# Reading a nanobody interface on a DUF938 protein

We start with a 126-residue nanobody, modelled against a DUF938 domain-containing protein from Alphaproteobacteria.

Target: MEQSDAHASSPGSEKLHAPAASRNGEAILEVLRAFHNPGLRVLEIASGPGQHAALFAQALPDIHWQPSDPDPHMRTSQSTWAQGYANIAEPLDLDVTQPAWWEALEGQFGLMLSVNMIHITARETIEGLLSGAGSLLESGAPLLLYGPFMFNGLYSADSNKNFDRMLRQQNPDWGVRDLNDIAAAGHKYGVIFERSIEMPTNNHILVLRRT

Starting nanobody: QVQLQESGGGLVQAGGSLRLSCAASGNINSILYMGWYRQAPGKERELVASINFAGEELYADSVKGRFTISRDNAKNTVYLQMNSLKPEDTAVYYCAANDRMRAGHHSVRESYYPYWGQGTQVTVSS

In silico complex, binder last:
């Protein structure tokens, strides 16, 4: 039986580039500096091409970065970006929509990061992410969620409102998530909203903490 | 069912430009990702660029900075602007669409793409 996956050995075919990661990486890095300490173990959910891990691992060489993605081509790109960095682990095949996806992981993390994932996935993705954070984070450790959000039903900008309308028209399960809904969902897993941090281009980082 | 129709291929001299278009029709509400793949003679088909419904772009290293993918959701059409073309860009270019939801930014594995266009030849002469 023959696999249909592409053979990945050509230069340039395995390393993928997302311009959004180039645009937001420095701003996210500045937030990460406030949470970093030597030996911090970070789990990134849905790392995509792996550009962020490379940027952050280079800038913070004393942390240990654990990338992940359910797509094997993304994991190949992540490995390619990680070449030359001893502090980036081999990518994990993680799908937060799968039941008990965290049970296969060993140890706990001092920080979890998710960038731009939860507005274009199924609603169960939010539950899976928060339940995993409750299981995988050390006590007091943060989950950082980067993206566009609503706050008590209000958008922070017209561009976020238009974006939300576009997403919901395509799929009613998609959309800009409301902080109140995220906070309510996190509460049952001991993952408690702490504060939001304003980011460029009408985005935010939500900081939640494992109790 | 989704149907994909490519256009815009052709013959061009090295350094030139082409713009490929791919129009989607049928049950298009299921489409999450659209992208371009290419296959040169004797080579495996490879990803060129992908774009999700939110407009997030993804590029192969070999085309970064030269190619730009864009999407017009109102027309259900994806475009590939190809600049600074090289003879090694010569290939059949395929539009593909993916309707499977994943917990990730992109799904680019070829086997996840149930819908493919017929392909359009791009030939770059030296």
């Amino acid at each position: 039986m023959e696999q249909s996956d592409a053979h990945a050995s050509s230069p340039g075919s395995e390393k993928l580039h997302a311009p959004a990661a180039s645009r937001n990486g420095e701003a996210i890095l500045e937030v990460l500096r406030a949470f970093h300490n030597p030996g911090l173990r970070v789990l990134e959910i849905a790392s995509g091409p792996g550009q962020h891990a490379a940027l952050f691992a280079q800038a913070l060489p004393d942390i240990h970065w654990q990338p992940s993605d359910p797509d094997p081509h993304m994991r190949t790109s992540q490995s390619t970006w990680a070449q030359g960095y001893a502090n980036i682990a081999e990518p994990l095949d993680l799908d937060v929509t799968q039941p008990a996806w965290w049970e296969a992981l060993e140890g706990q993390f001092g920080l979890m990061l998710s960038v731009n994932m939860i507005h274009i996935t199924a609603r169960e993705t939010i539950e899976g992410l928060l339940s995993g954070a409750g299981s995988l984070l050390e006590s007091g450790a943060p989950l950082l969620l980067y993206g566009p959000f609503m706050f008590n039903g209000l958008y922070s900008a017209d561009s976020n409102k238009n974006f939300d309308r576009m997403l919901r028209q395509q799929n009613p399960d998609w959309g800009v998530r409301d902080l109140n809904d995220i906070a309510a969902a996190g509460h049952k897993y001991g993952v408690i909203f702490e504060r939001s941090i304003e980011m460029p281009t009408n985005n935010h980082i939500l900081v939640l903490r494992r109790t | 069912q989704v149907q994909l129709q490519e256009s815009g291929g052709g013959l061009v001299q090295a350094g030139g430009s082409l713009r490929l278009s791919c129009a989607a029709s049928g049950n298009i509400n299921s489409i999450l990702y659209m992208g371009w793949y290419r296959q040169a003679p004797g080579k495996e088909r490879e990803l060129v660029a992908s774009i999700n419904f939110a407009g997030e772009e993804l590029y192969a290293d070999s085309v970064k900075g030269r190619f730009t993918i864009s999407r017009d959701n109102a027309k259900n059409t994806v475009y590939l602007q190809m600049n600074s073309l090289k003879p090694e860009d010569t290939a059949v270019y395929y539009c593909a669409a993916n309707d499977r939801m994943r917990a990730g930014h992109h799904s680019v594995r070829e086997s996840y793409y149930p819908y493919w266009g017929q392909g359009t030849q791009v030939t770059v002469s030296s």

Numbering runs sequentially along each chain, without an antibody scheme. Every structure here is predicted, and every binding outcome is computed from those structures rather than measured.

The binder's CDR1 and the start of CDR2 lie against the target's F163 to W174 stretch. Further along, binder residues 57 to 64 follow the target loop around H17, while CDR3 reaches toward target H73, N116 and T121. Each round edits the working design, our best so far, and is judged against it.

## Round 1: F53→Y and R109→S

Binder F53, in CDR2, rests against target M166, L167, Q170 and W174. R109, in CDR3, forms a salt bridge with target D5 and touches P72 and H73.

Per the model, binding moves sharply upward, and both edits enter the working design. Y53 keeps most of the ring's contacts and adds a hydrogen bond to Q170. S109 gives up the salt bridge but hydrogen-bonds to D71 and the H73 backbone. Either could explain the gain.

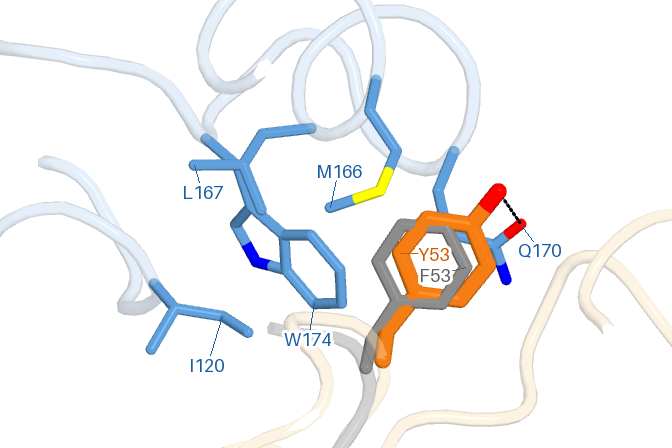
F53→Y beside target M166, Q170 and W174, with the old side chain gray, the new one orange and target residues blue. Each close-up shows one of several predicted models, with close polar atoms joined by dashes; the discussion ignores those that don't recur across predictions.

## Round 2: N29→F and A54→L

Binder N29, in CDR1, hydrogen-bonds through its backbone to target Q170. A54, in CDR2, touches target F163.

Predicted affinity falls below the working design's. F29 keeps the backbone bond, and L54 even adds contact with target I120. The contacts don't explain the loss.

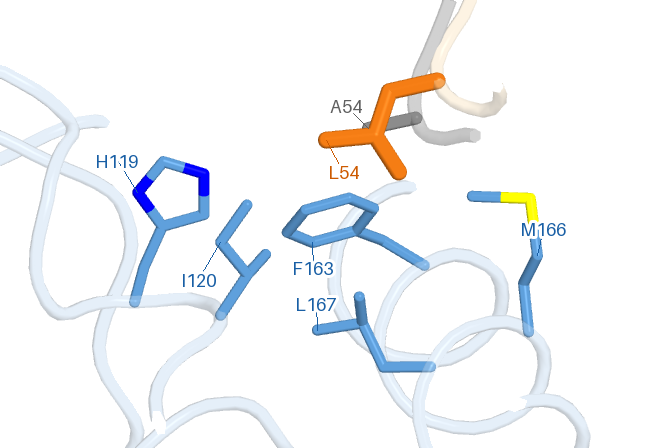
A54→L near target I120 and F163.

## Round 3: M101→N and V108→K

Both sit in CDR3. M101 lies against target I120, T121, A122 and W174. V108 touches target H73 and M74, with a backbone bond to D71.

Modelled binding strength is far lower. N101 only grazes its patch, K108 finds no lasting partner, and the binder shifts, rearranging its bonds to target Q170. Replacing nonpolar side chains with polar or charged ones probably costs packing.

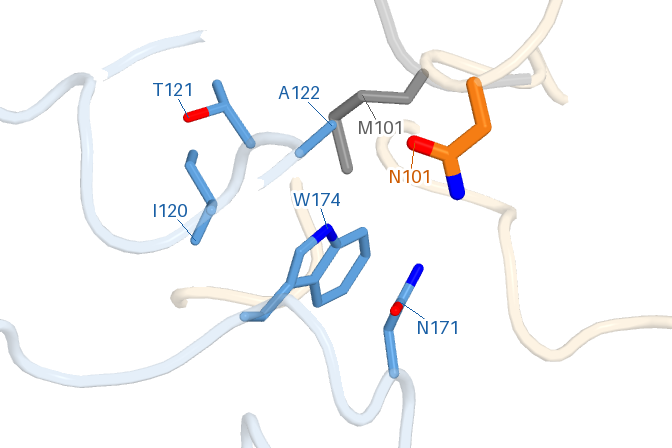
M101→N near target T121, A122 and W174.

## Round 4: Y59→R and M101→V

Y59, in CDR2, pairs backbone to backbone with target H17 and leans on P19. M101 still covers the patch by target T121 and W174.

Relative to the working design, the predicted association weakens. R59 keeps the backbone pairing but loses P19, and the shorter V101 reaches only T121 and W174. Thinner packing at either site may be responsible.

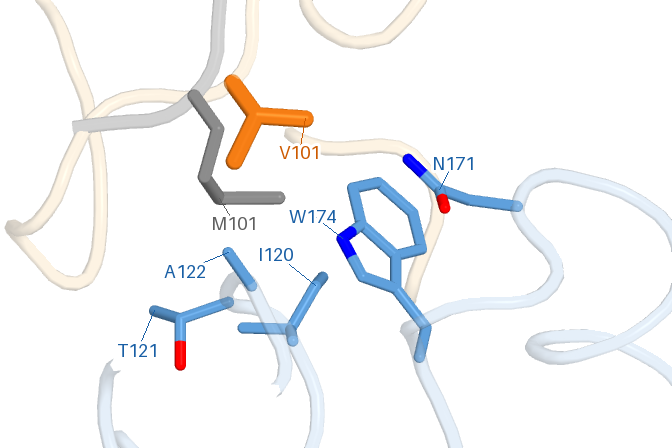
M101→V near target T121 and W174.

## Round 5: L32→M and V108→N

L32, in CDR1, touches target W174, and V108 sits against target H73 and M74.

Computed binding worsens greatly. M32 still meets W174, but N108 retains only the backbone bond to D71. That makes 108 the likelier culprit: an amide is a poor substitute for a nonpolar group beside methionine.

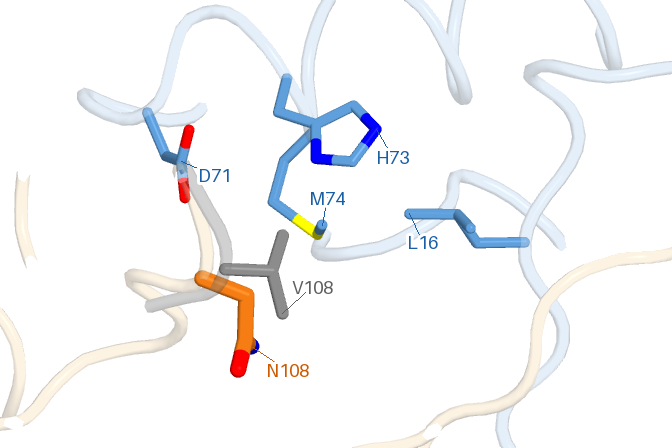
V108→N near target D71, H73 and M74.

## Round 6: A54→L and Y112→F

A54 touches target F163. Y112, in CDR3, rests on target D71 and hydrogen-bonds to the P70 backbone.

In the model, binding moves steeply downward. F112, lacking the hydroxyl, has no stable contact. L54 still meets F163, but the pose shifts and binder N29 and I31 lose their bonds to target Q170. The hydroxyl may be an anchor, though L54 also featured in an earlier decline.

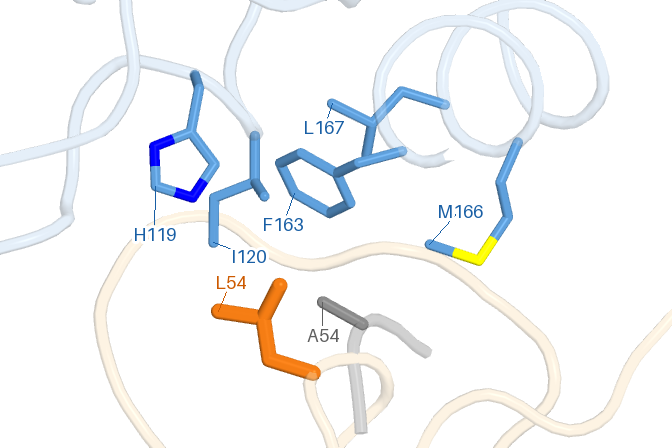
A54→L near target F163, M166 and L167.

## Round 7: I31→L and S109→L

I31, in CDR1, has a backbone bond to target Q170. S109 hydrogen-bonds to target D71 and H73 and touches P72.

Predicted affinity is much diminished. L31 preserves its bond. L109 keeps P72 and the backbone link to D71, but loses serine's other hydrogen bonds, and binder Y112 comes away from D71. This loop seems to favor a small polar partner.

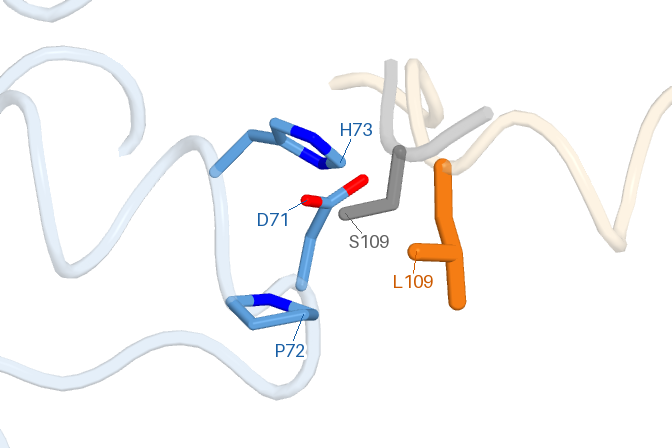
S109→L beside target D71, P72 and H73.

## Round 8: G104→S and V108→A

G104, in CDR3, only brushes target A46 and P70. V108 contacts target D71, H73 and M74.

Binding strength looks higher in the prediction, so both edits join the working design. S104 hydrogen-bonds to target D69 and touches P70. A108 keeps valine's contacts and adds a backbone bond to H73, perhaps because a smaller side chain lets the loop settle closer. We can't divide the credit.

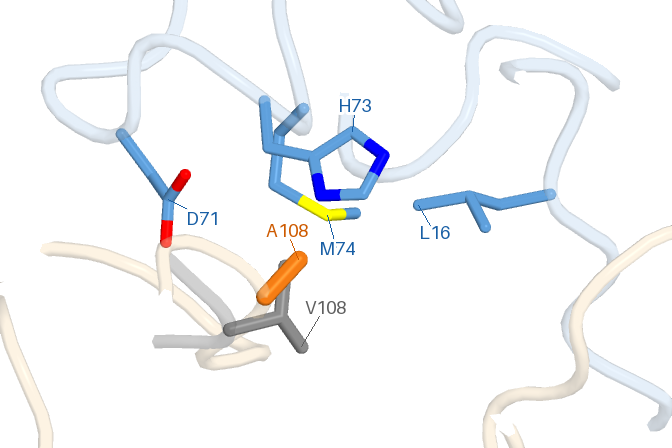
V108→A beside target D71, H73 and M74.

## Round 9: L32→K and A103→N

L32 touches target W174, and A103, in CDR3, touches target D95.

The modelled association is essentially unaltered, and the working design stands. K32 keeps W174 and bonds to the target's I120 backbone. N103 hydrogen-bonds to target D95, T97 and T125. Why no gain? Polar groups must shed water to make such bonds, which may cancel the benefit.

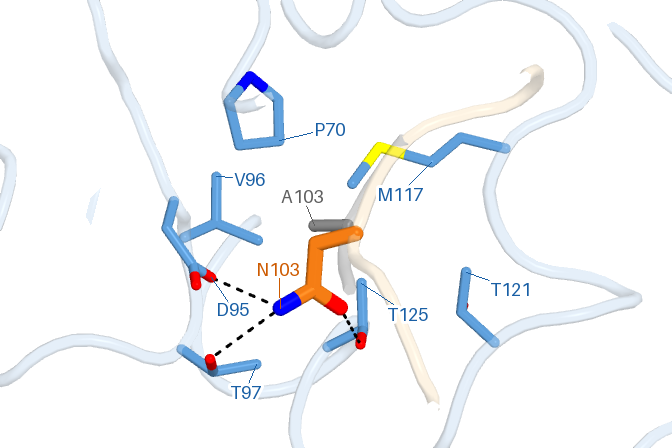
A103→N near target D95, T97 and T125.

## Round 10: Y53→K and Y59→N

Y53 spreads across target M166, L167, Q170 and W174. Y59 pairs with target H17 and leans on P19.

Predicted binding worsens severely. K53 still hydrogen-bonds to Q170 but leaves the hydrophobic residues, while N59 keeps its backbone pairing and loses P19. Hydrogen bonds alone apparently cannot replace these rings.

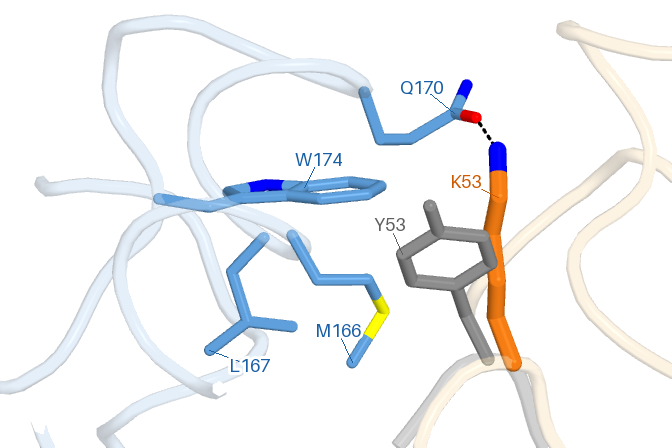
Y53→K near target M166, L167, Q170 and W174.

## Round 11: Y59→Q and A108→R

Y59 lies by target H17 and P19. A108 nestles against target H73 and M74, with backbone bonds to D71 and H73.

According to the model, binding moves far downward. Q59 loses P19, R108 holds no consistent contact, and the pose shifts, taking binder L58 off target L16. Like lysine before it, arginine probably doesn't fit at 108.

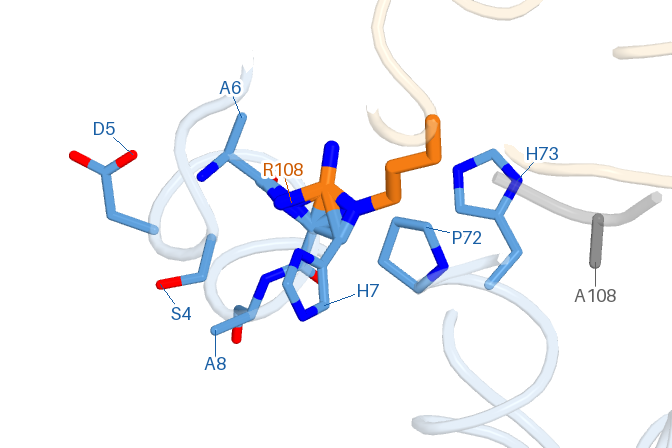
A108→R near target P72 and H73, with the old binder laid onto the new pose.

## Round 12: S30→N and A108→L

S30, in CDR1, only skims target Q170. A108 sits close against target H73 and M74.

Computed affinity declines. N30 gains a hydrogen bond to target N171. L108 still touches H73 and M74 but loses the backbone bond to H73, and binder E46 now lies near the like-charged target E14. Even nonpolar bulk at 108 may hold the loop away.

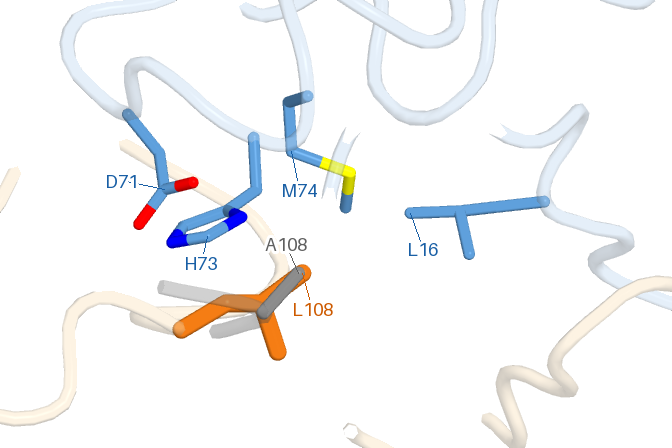
A108→L beside target D71, H73 and M74.

## Round 13: E57→V and Y59→H

Binder E57 and Y59, both in CDR2, touch target P19, and Y59 also pairs with H17.

Predicted binding strength is lower than the working design's. Yet V57 and H59 preserve all those contacts, leaving no clear explanation. Simply touching P19 may not be enough.

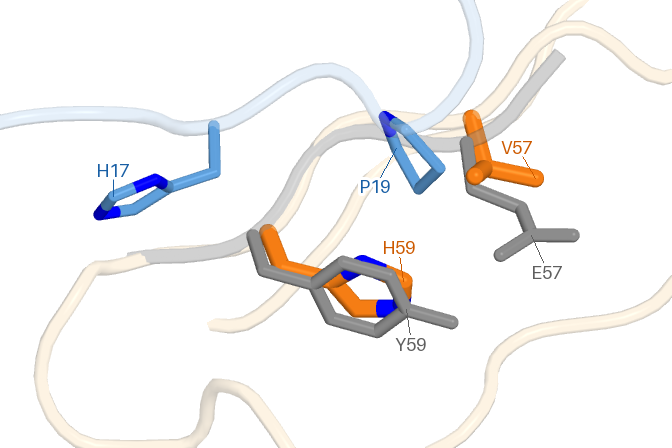
Y59→H and E57→V beside target H17 and P19.

## Round 14: I31→V and M101→F

In the working design, I31 only grazes target Q170 and W174, while M101 rests on T121 and W174.

The computed association hardly changes, and neither edit is kept. V31 stays peripheral, binder N29 loses its bond to Q170, and F101 meets target P70 and D71 instead. A large nonpolar residue here may trade one patch for another.

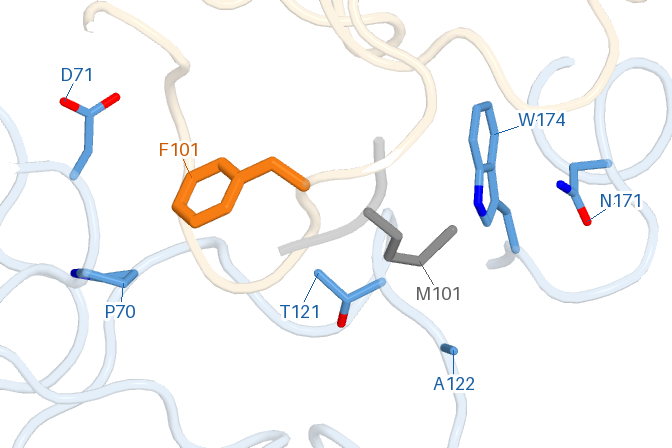
M101→F among target P70, D71, T121 and W174.

## Round 15: E57→A and S104→D

E57 touches target P19. S104 hydrogen-bonds to target D69 and rests on P70.

Modelled binding worsens by a wide margin. A57 scarcely reaches P19, and D104 puts a carboxylate next to D69, with the hydrogen bond gone. Charge repulsion is a likely contributor.

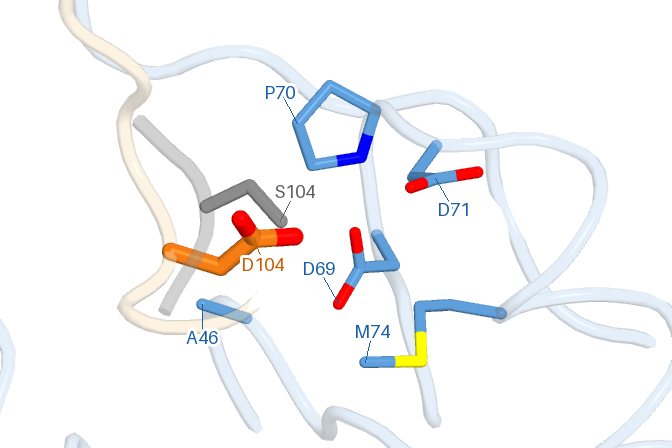
S104→D near target A46, D69 and P70.

## Round 16: N29→Y and S107→R

N29 has its backbone bond to target Q170. S107, in CDR3, makes only glancing contact with target D71.

The model sends binding sharply downward. Y29 loses that bond, and R107 forms no salt bridge with D71. The lost bond hardly explains so large a drop, since round 14 tolerated the same loss.

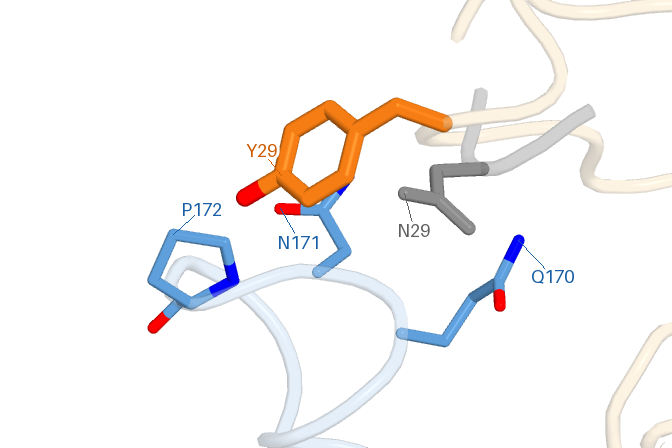
N29→Y near target Q170, N171 and P172.

## Round 17: L58→N and S104→R

L58, in CDR2, sits among target L16, A18, P49 and M74. S104 contacts target D69 and P70.

Predicted affinity is greatly reduced. The model cannot place this binder with confidence, so we have no new contacts to read. Plausibly, asparagine suits the hydrophobic cluster poorly, or arginine is too large for serine's site.

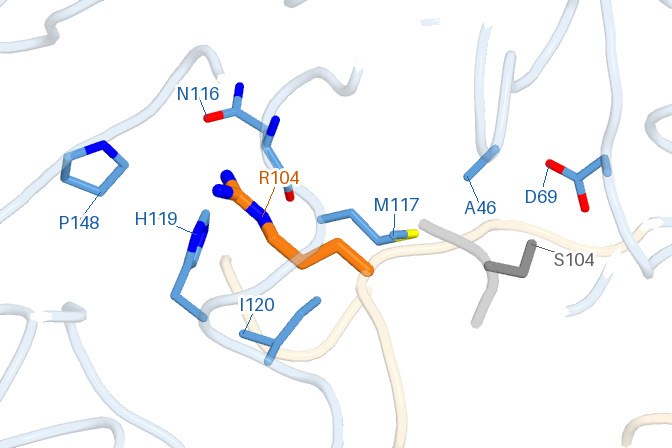
S104→R near target A46, D69 and N116, with the variant laid onto the earlier design's pose.

## Round 18: I31→M and A103→F

I31 sits at the fringe of target Q170 and W174, and A103 touches target D95.

Modelled binding strength comes out lower. M31 finds no regular partner. F103 reaches widely, including to target P70, L94, V96 and M117, but binder S104 loses touch with P70. The ring may crowd its neighbour despite all that new contact.

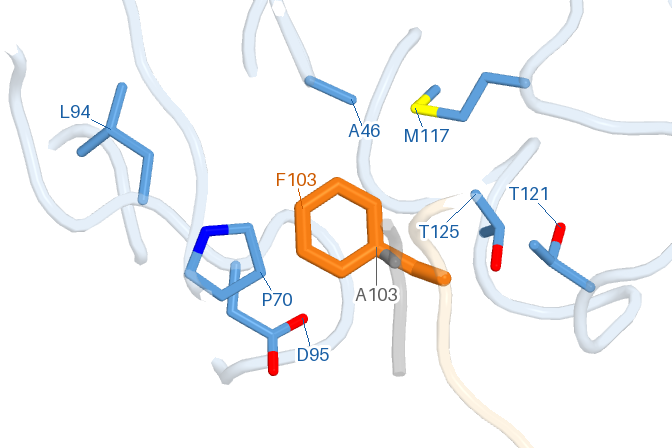
A103→F among target P70, L94, D95 and M117.

## What this target wants from a binder

The best design comes from round 8 and carries F53→Y, G104→S, V108→A and R109→S. Its interface is confidently modelled, and its predicted binding is far better than the start's.

Final nanobody: QVQLQESGGGLVQAGGSLRLSCAASGNINSILYMGWYRQAPGKERELVASINYAGEELYADSVKGRFTISRDNAKNTVYLQMNSLKPEDTAVYYCAANDRMRASHHSASESYYPYWGQGTQVTVSS

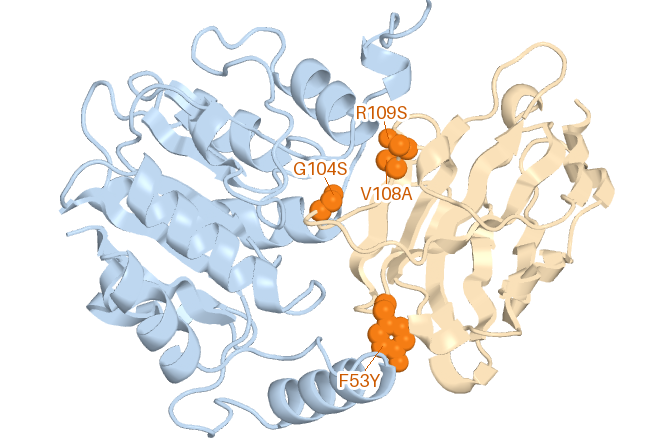
The whole final complex, with the target pale blue, the binder pale orange and the side chains that differ from the start as orange spheres.

Because edits came in pairs, preferences at single positions remain inferences. In CDR2, the predictions favor tyrosine at 53, covering the target's M166, L167 and W174 while bonding to Q170. They also favor keeping leucine at 58 in its hydrophobic cluster, and tyrosine at 59 against target P19.

In CDR3, they favor small residues fitted closely to the target's D69 to M74 stretch: serine at 104, alanine at 108 and serine at 109. The hydroxyl of binder Y112 seems worth preserving, as does a large nonpolar side chain at 101.

They argue against bulk or polarity at 108, charge at 104, leucine at 54 or 109, and aromatic rings at 29. Extra contacts alone earn little here: the predictions favor side chains that fit while leaving the surrounding packing and hydrogen bonds intact.